Target, an ATP-binding domain-containing protein from Bacillales (possibly a single domain of it): MRYEFEEIKKMIYGFLKSEFHSLGIICKTQVQAREVNQTIKNLSKDVYLLSFDSEEYHEGIIITSTHMAKGLEFDQVIVPFVDEPTYHTELDKSLLYIACTRAMHKFDLLYSGDRTLLLRSE

Starting nanobody: QVQLVESGGGVVQTGDSLMLSCTVSGHILDFPGVGWFRQTPRKQREFVAAILTREDLGIYGNSVKGRFTVSRDNAKNMVYLRMNSLKPEDTAVYFCAVPVSLGTVSSEPEAFSYWGQGTQVTVSS

Co-folded model of the target and the binder:
């Protein structure tokens, strides 16, 4: 299990205890979104995967990709898998910006990699 | 140990511009981002803006979007917050901060481990 999934679970529990009504988990791709959905779908009855086949927006926890999230707004946004293989082109940076701007109140970017503390100096 | 020092605060009039600077010890690219927060008496720290250092990408709180711009100078290990069209509601102590835990850049002050001392910005009506 990726370390990011444990952080996502913690943030979901925080959201469920909060006054917020909508949480967007916005991945770069639908493949990543499906992976997140399979891992967390049982944490709450209000977890929904928004895909190309979806017809309606649901309140609660929405897992999707940046393209599907365009034009939507959430109280809280999580952007997982922020790493150089995923977000390295100028187009990818634009997608990252779009994902972050879906947040009305708070956001978290989860950077991936071998190091858990980016501020430590050797 | 990381040290941050803010500068550039002062007293200005409504509609003025002001630029704050944050000097970060070490290399700013060692941090995934640098955040700007502000605080008034009796209130929690409010997210203002963050720069994603490797991406050179600014992210803004709703109350300042369109008016404030964040930027960086890697050679000087500095981050800037340019504040345009200032309002009395922008009056606050402004802090810069860097995250430490788990490679997260966040709008929440709890995700930041190292903070500057703050610089006062006062906007007169």
């Amino acid at each position: 299990m990726r370390y990011e999934f444990e952080e996502i679970k913690k943030m979901i529990y925080g959201f469920l205890k909060s006054e917020f009504h909508s949480l967007g988990i916005i991945c770069k791709t639908q493949v990543q979104a499906r992976e997140v959905n399979q891992t967390i779908k049982n944490l709450s009855k209000d977890v929904y995967l928004l895909s190309f086949d979806s017809e309606e927006y649901h309140e609660g926890i929405i897992i999707t990709s940046t393209h599907m999230a365009k034009g939507l707004e959430f109280d809280q946004v999580i952007v997982p898998f922020v790493d150089e293989p995923t977000y390295h082109t100028e187009l990818d940076k634009s997608l990252l910006y779009i994902a972050c701007t879906r947040a009305m109140h708070k956001f978290d970017l989860l950077y991936s990699g071998d190091r858990t503390l980016l501020l430590r100096s050797e | 140990q990381v040290q941050l020092v803010e500068s550039g605060g002062g007293v200005v009039q409504t509609g003025d511009s002001l630029m704050l600077s944050c000097t970060v010890s070490g290399h700013i690219l060692d941090f995934p981002g640098v955040g700007w927060f502000r605080q008034t008496p009796r209130k929690q720290r409010e997210f203002v803006a963050a720069i994603l250092t490797r991406e050179d990408l600014g992210i803004y709180g709703n109350s300042v979007k369109g008016r404030f711009t964040v930027s960086r100078d890697n050679a000087k290990n500095m981050v800037y917050l340019r504040m345009n069209s200032l309002k009395p509601e922008d009056t606050a102590v402004y802090f810069c901060a860097v995250p430490v835990s788990l490679g997260t850049v966040s709008s929440e002050p709890e995700a930041f481990s190292y903070w500057g001392q703050g610089t006062q910005v006062t906007v007169s009506s």

The site spans the target's strand from Lys106 to Leu110, the adjoining Tyr111, and helical residues including Leu96, Tyr97 and Cys100. The binder's CDR3 pairs with the strand through backbone hydrogen bonds, while CDR2 lies against the Leu96 helix. Residues are numbered sequentially along each chain, not by an antibody scheme. Every structure and outcome here is a computed prediction, and none has been measured.

## Trial 1: L52E

The binder's Leu52, in CDR2, packs against the target's Leu109. For binding to the target, L52E is predicted to be very harmful. The variant has no reliable bound pose, probably because a charged carboxylate is costly to bury against a leucine.

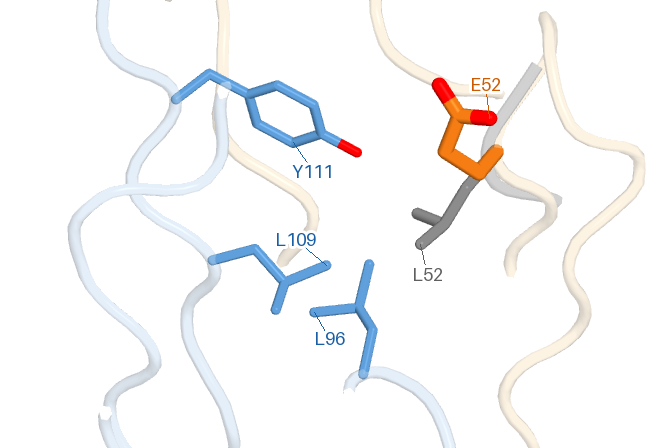
L52E laid onto the earlier design's pose near target Leu96, Leu109 and Tyr111, with the old side chain gray, the new one orange and target residues blue. Each close-up shows one of several predicted models, with close polar atoms joined by dashes; only those that persist from model to model count as bonds in the text.

## Trial 2: L57I/L102Q/S107T

Leu57 in CDR2 rests on target Leu96 and Tyr97. In CDR3, Leu102 touches target Tyr3 and Glu7, and Ser107 hydrogen-bonds to the backbone of target Phe107. With these mutations, predicted binding appears diminished.

Thr107 keeps the serine's contacts, Ile57 trades Tyr97 for Lys93, and Gln102 has only a backbone hydrogen bond to Tyr3. Lost nonpolar packing may be the cause, though no mutation is isolated.

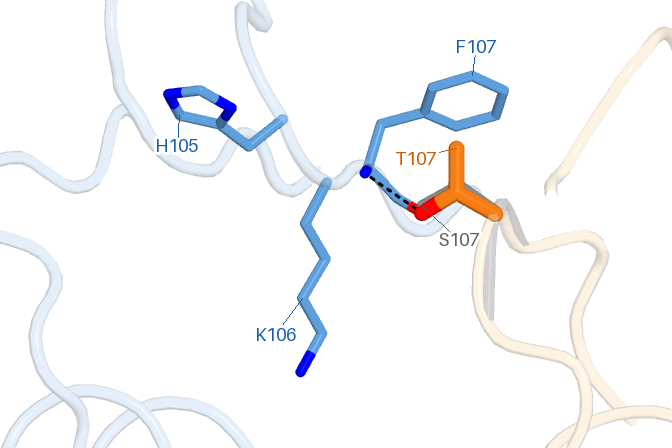
S107T beside target His105, Lys106 and Phe107.

## Trial 3: D30V/V98W/S107Q

Asp30 in CDR1 grazes target Leu118 and Leu119, Val98 in CDR3 has no steady contact, and Ser107 pairs with target Phe107. According to the prediction, these mutations make the binder far worse at holding the target. No dependable pose emerges. The bulky tryptophan could distort CDR3, or the glutamine could upset the strand pairing.

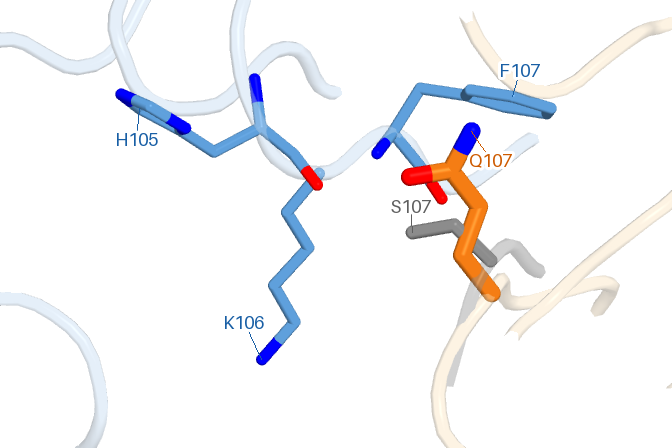
S107Q with target His105, Lys106 and Phe107.

## Trial 4: L52I

Leu52, which sits on target Leu109, becomes its isomer. In the L52I variant, the modelled hold on the target is weaker. Ile52 still reaches Leu109, but contacts shift elsewhere, and binder Thr104 leaves target Leu110. Shape seems to matter here as well as hydrophobicity, with the β-branched side chain perhaps fitting less well.

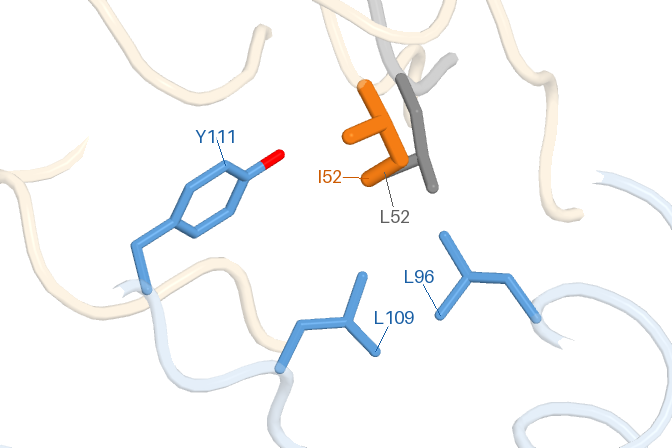
L52I near target Leu96, Leu109 and Tyr111.

## Trial 5: F31I/V100L/S106R

Phe31 in CDR1 and Val100 in CDR3 only brush target Leu119 and Leu118, respectively. Ser106 hydrogen-bonds to target Asp108 and the Phe107 backbone. The variant is predicted to come out far behind the best design so far, and it finds no convincing pose. Ser106 had the most contacts to lose, which makes it a suspect, but the other mutations may contribute.

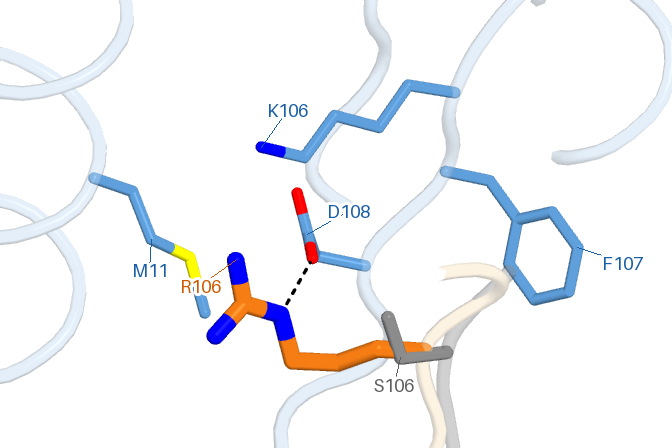
S106R among target Met11, Lys106, Phe107 and Asp108.

## Trial 6: E55Y

Glu55 in CDR2 lies against target Lys93 and Leu96 and hydrogen-bonds to Tyr111. For binding to the target, E55Y is predicted to be beneficial, and it is carried forward.

Tyr55 packs on Val82, Tyr87 and Leu96, hydrogen-bonds to the Tyr87 backbone, and bonds to Lys93 through its own backbone. An aromatic ring probably suits this largely nonpolar patch better than a carboxylate. The gain comes even though binder Leu52 and Val105 lose their packing on target Leu109.

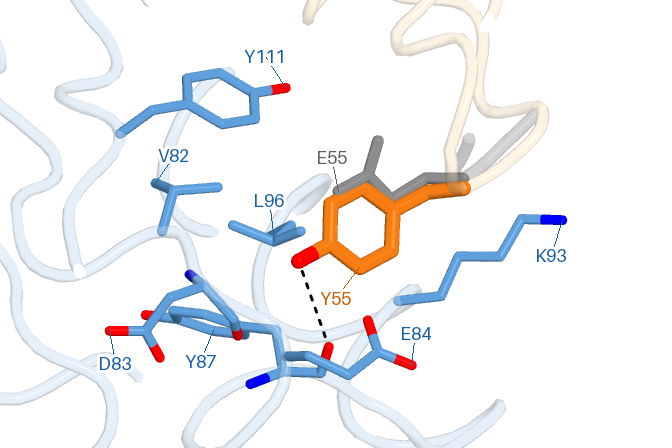
E55Y with target Val82, Asp83, Glu84, Tyr87, Lys93, Leu96 and Tyr111.

## Trial 7: G103Y/S107N

In the best design so far, CDR3's Gly103 makes only slight contact with target Tyr111 and Arg115, while Ser107 pairs with Phe107. In the presence of G103Y/S107N, predicted binding appears enhanced, and both mutations are kept.

Tyr103 packs against Tyr3 and Arg115 and pairs its backbone with Tyr111. Asn107 retains the Phe107 bonds, adds one to the His105 backbone and touches Lys106. Filling the space beside the glycine and extending the strand's hydrogen bonds could both help.

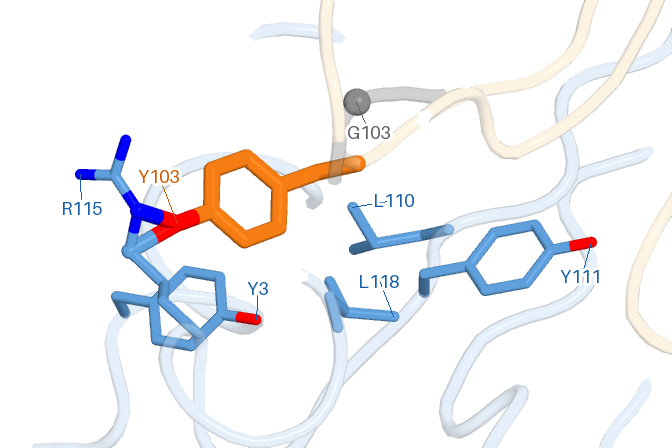
G103Y with target Tyr3, Leu110, Tyr111, Arg115 and Leu118.

## Trial 8: H27K/Y103I

His27 in CDR1 has no lasting contact, whereas Tyr103 rests on target Tyr3 and Arg115. According to the prediction, H27K/Y103I makes the binder about as good as before at holding the target, and it is not kept.

Lys27 also stays clear. Ile103 preserves the Tyr111 backbone bond and packs on Tyr3, Glu7, Leu110 and Leu118, suggesting that this position does not require a ring.

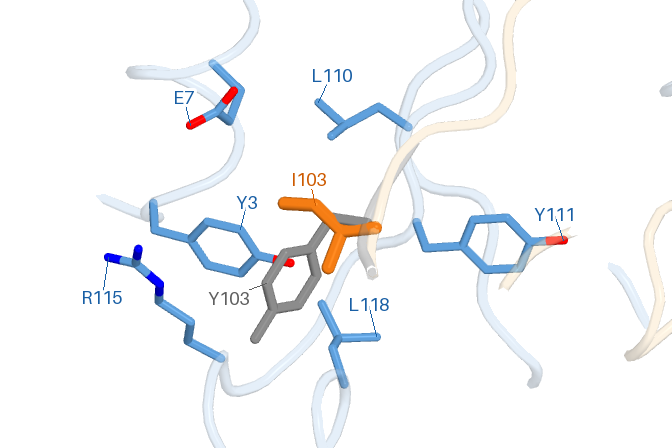
Y103I near target Tyr3, Glu7, Leu110, Tyr111, Arg115 and Leu118.

## Trial 9: V100R

The binder's Val100 now has no steady target contact. In the V100R variant, the computed hold is essentially unchanged, so valine stays. The arginine finds no partner either, which probably explains why the added charge matters little.

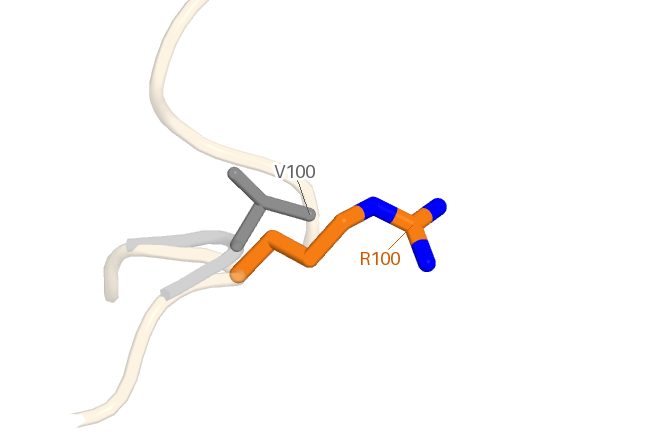
V100R, with no target residue close enough to draw.

## Trial 10: L29F/D30P/S106R

In CDR1, Leu29 is off the interface and Asp30 skims target Leu118 and Leu119. Ser106 bonds to target Asp108 and the Phe107 backbone. This variant is expected to come out behind the best design so far.

Phe29 and Pro30 make no steady contacts. Arg106 forms a salt bridge with Asp108, but loses the Phe107 bond and brings its charge close to target Lys106. Those costs may outweigh the bridge, although the proline could also alter CDR1.

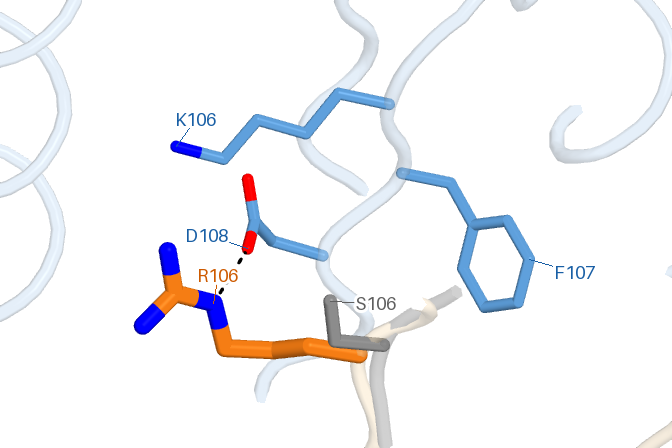
S106R beside target Lys106, Phe107 and Asp108.

## Trial 11: L29I/D30Y/L57Q

Leu29 makes no stable contact, Asp30 lightly touches target Leu118 and Leu119, and Leu57 packs on Leu96 and Tyr97. For binding to the target, these mutations are predicted to be roughly inconsequential, and none is kept.

Ile29 remains away, Tyr30 reaches Leu117, and Gln57 touches only Lys93. Binder Tyr60 picks up target Tyr97, and Tyr55 rearranges its hydrogen bonds. Gains and losses may cancel.

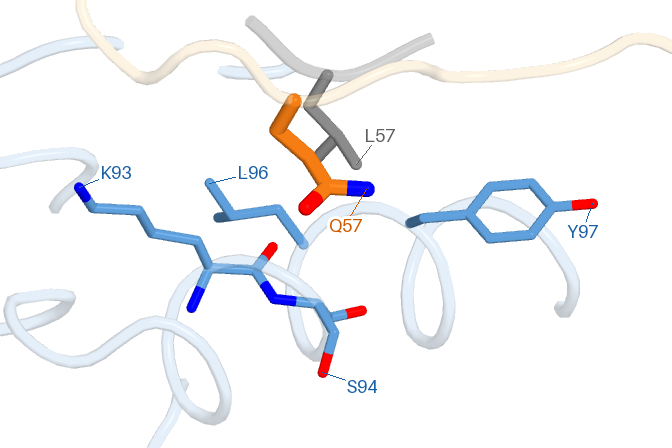
L57Q near target Lys93, Ser94, Leu96 and Tyr97.

## Trial 12: T104I/E108Q/S113G

Within CDR3, Thr104 touches target Leu110, Glu108 lies against Lys106, and Ser113 has no steady contact. With these mutations, modelled binding appears enhanced, and all three are carried forward.

Ile104 packs on target Glu7 and Met11. Gln108 stays on Lys106 and adds a hydrogen bond to the His105 backbone, while Gly113 remains off the interface. The new packing and the amide's bond are plausible reasons, but their shares cannot be separated.

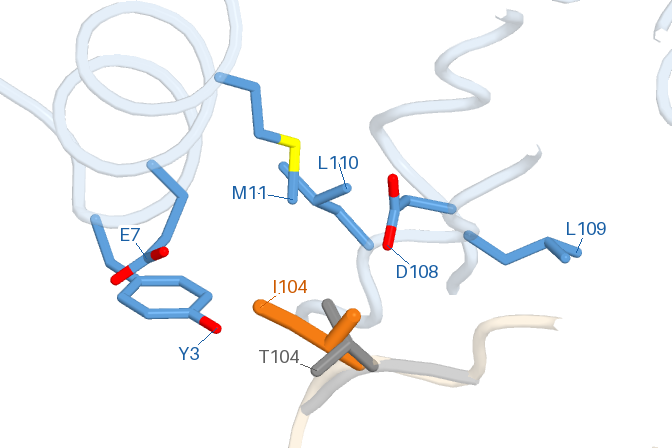
T104I with target Tyr3, Glu7, Met11, Asp108, Leu109 and Leu110.

## Trial 13: Y103L/N107Y/Q108W

Tyr103 packs on target Tyr3, Arg115 and Leu118 and hydrogen-bonds to Arg115 and Tyr111. Asn107 bonds to the backbone of His105 and Phe107, and Gln108 to that of His105. According to the prediction, these mutations make the binder much worse at holding the target.

Leu103 keeps the Tyr111 bond and packs widely, though it loses Arg115. Tyr107 and Trp108 still touch the target but form no hydrogen bonds, and binder Ser106 loses its bond to Phe107. Since isoleucine was tolerated at 103, the broken strand pairing is the likelier cause.

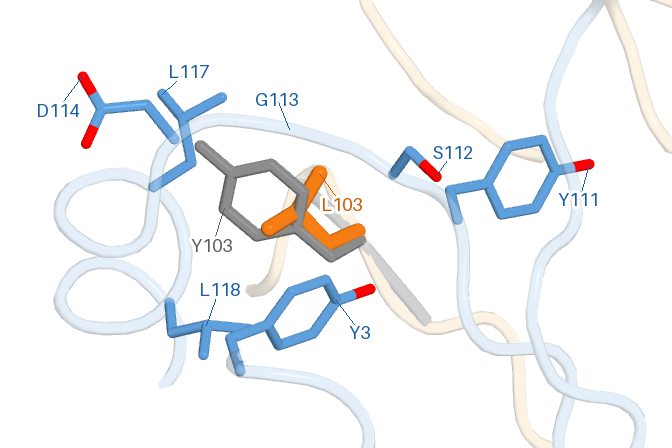
Y103L near target Tyr3, Tyr111, Leu117 and Leu118.

## Trial 14: F31Q

The binder's Phe31 has no persistent target contact at this stage. In the F31Q variant, the predicted hold is about the same, and phenylalanine is retained. Gln31 makes no steady contact either, so the interface probably depends little on this side chain.

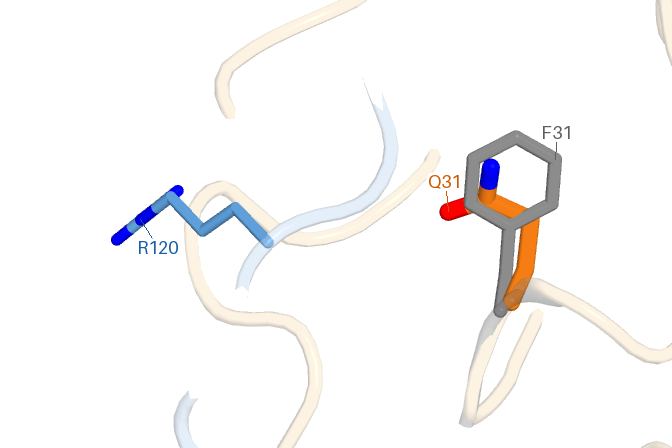
F31Q near target Arg120.

## Trial 15: Y55G/I104T

Tyr55 packs against target Val82, Tyr87, Lys93, Leu96 and Tyr111 and bonds to the Asp83 and Tyr87 backbone. Ile104 rests on Glu7 and Met11. The variant is predicted to come out far behind the best design so far.

Gly55 retains only a backbone bond to Lys93, and Thr104 touches Asp108 in place of the helix. Losing the ring probably does most of the damage, given the gain from E55Y alone, though the reversion at 104 may add to it.

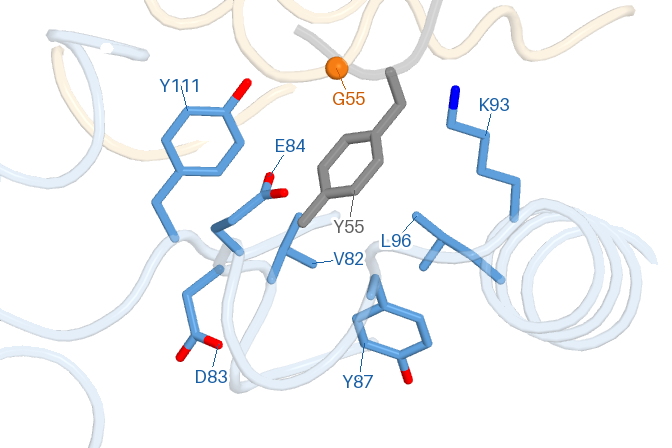
Y55G with target Val82, Asp83, Glu84, Tyr87, Lys93, Leu96 and Tyr111.

## The resulting design

The best design overall comes from trial 12 and carries E55Y/G103Y/T104I/S107N/E108Q/S113G. It is predicted to bind far better than the start, with a confidently modelled interface.

Final sequence: QVQLVESGGGVVQTGDSLMLSCTVSGHILDFPGVGWFRQTPRKQREFVAAILTRYDLGIYGNSVKGRFTVSRDNAKNMVYLRMNSLKPEDTAVYFCAVPVSLYIVSNQPEAFGYWGQGTQVTVSS

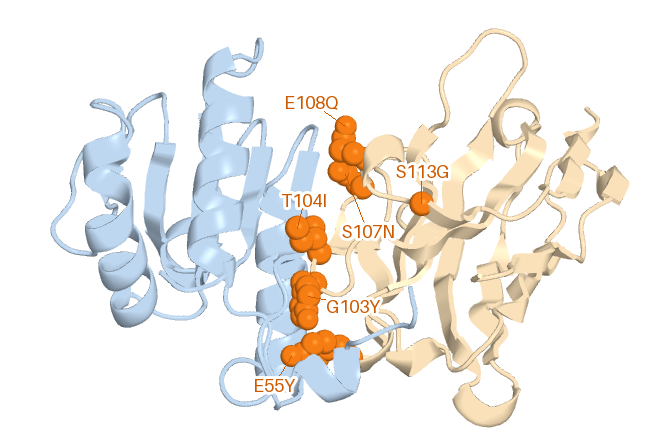
The final complex, with the target pale blue, the binder pale orange and side chains that differ from the start as orange spheres.

## What the target wants

The predictions favor a CDR3 that pairs with the target's backbone from His105 to Tyr111. Small or amide side chains suit the start of that stretch, with the binder's Ser106, Asn107 and Gln108 all supplying hydrogen bonds. Farther along, they favor tyrosine or isoleucine at binder position 103, against target Tyr3, and isoleucine at 104, against Met11. Most of these preferences come from combined mutations.

In CDR2, single mutations support tyrosine at 55, on the target's Val82, Tyr87 and Leu96, and leucine at 52, on Leu109. Binder positions 31 and 100 appear tolerant but offered no gain.

The predictions argue against glutamate or isoleucine at 52 and, less directly, against removing the ring at 55, placing arginine at 106, or putting large aromatics at 107 and 108.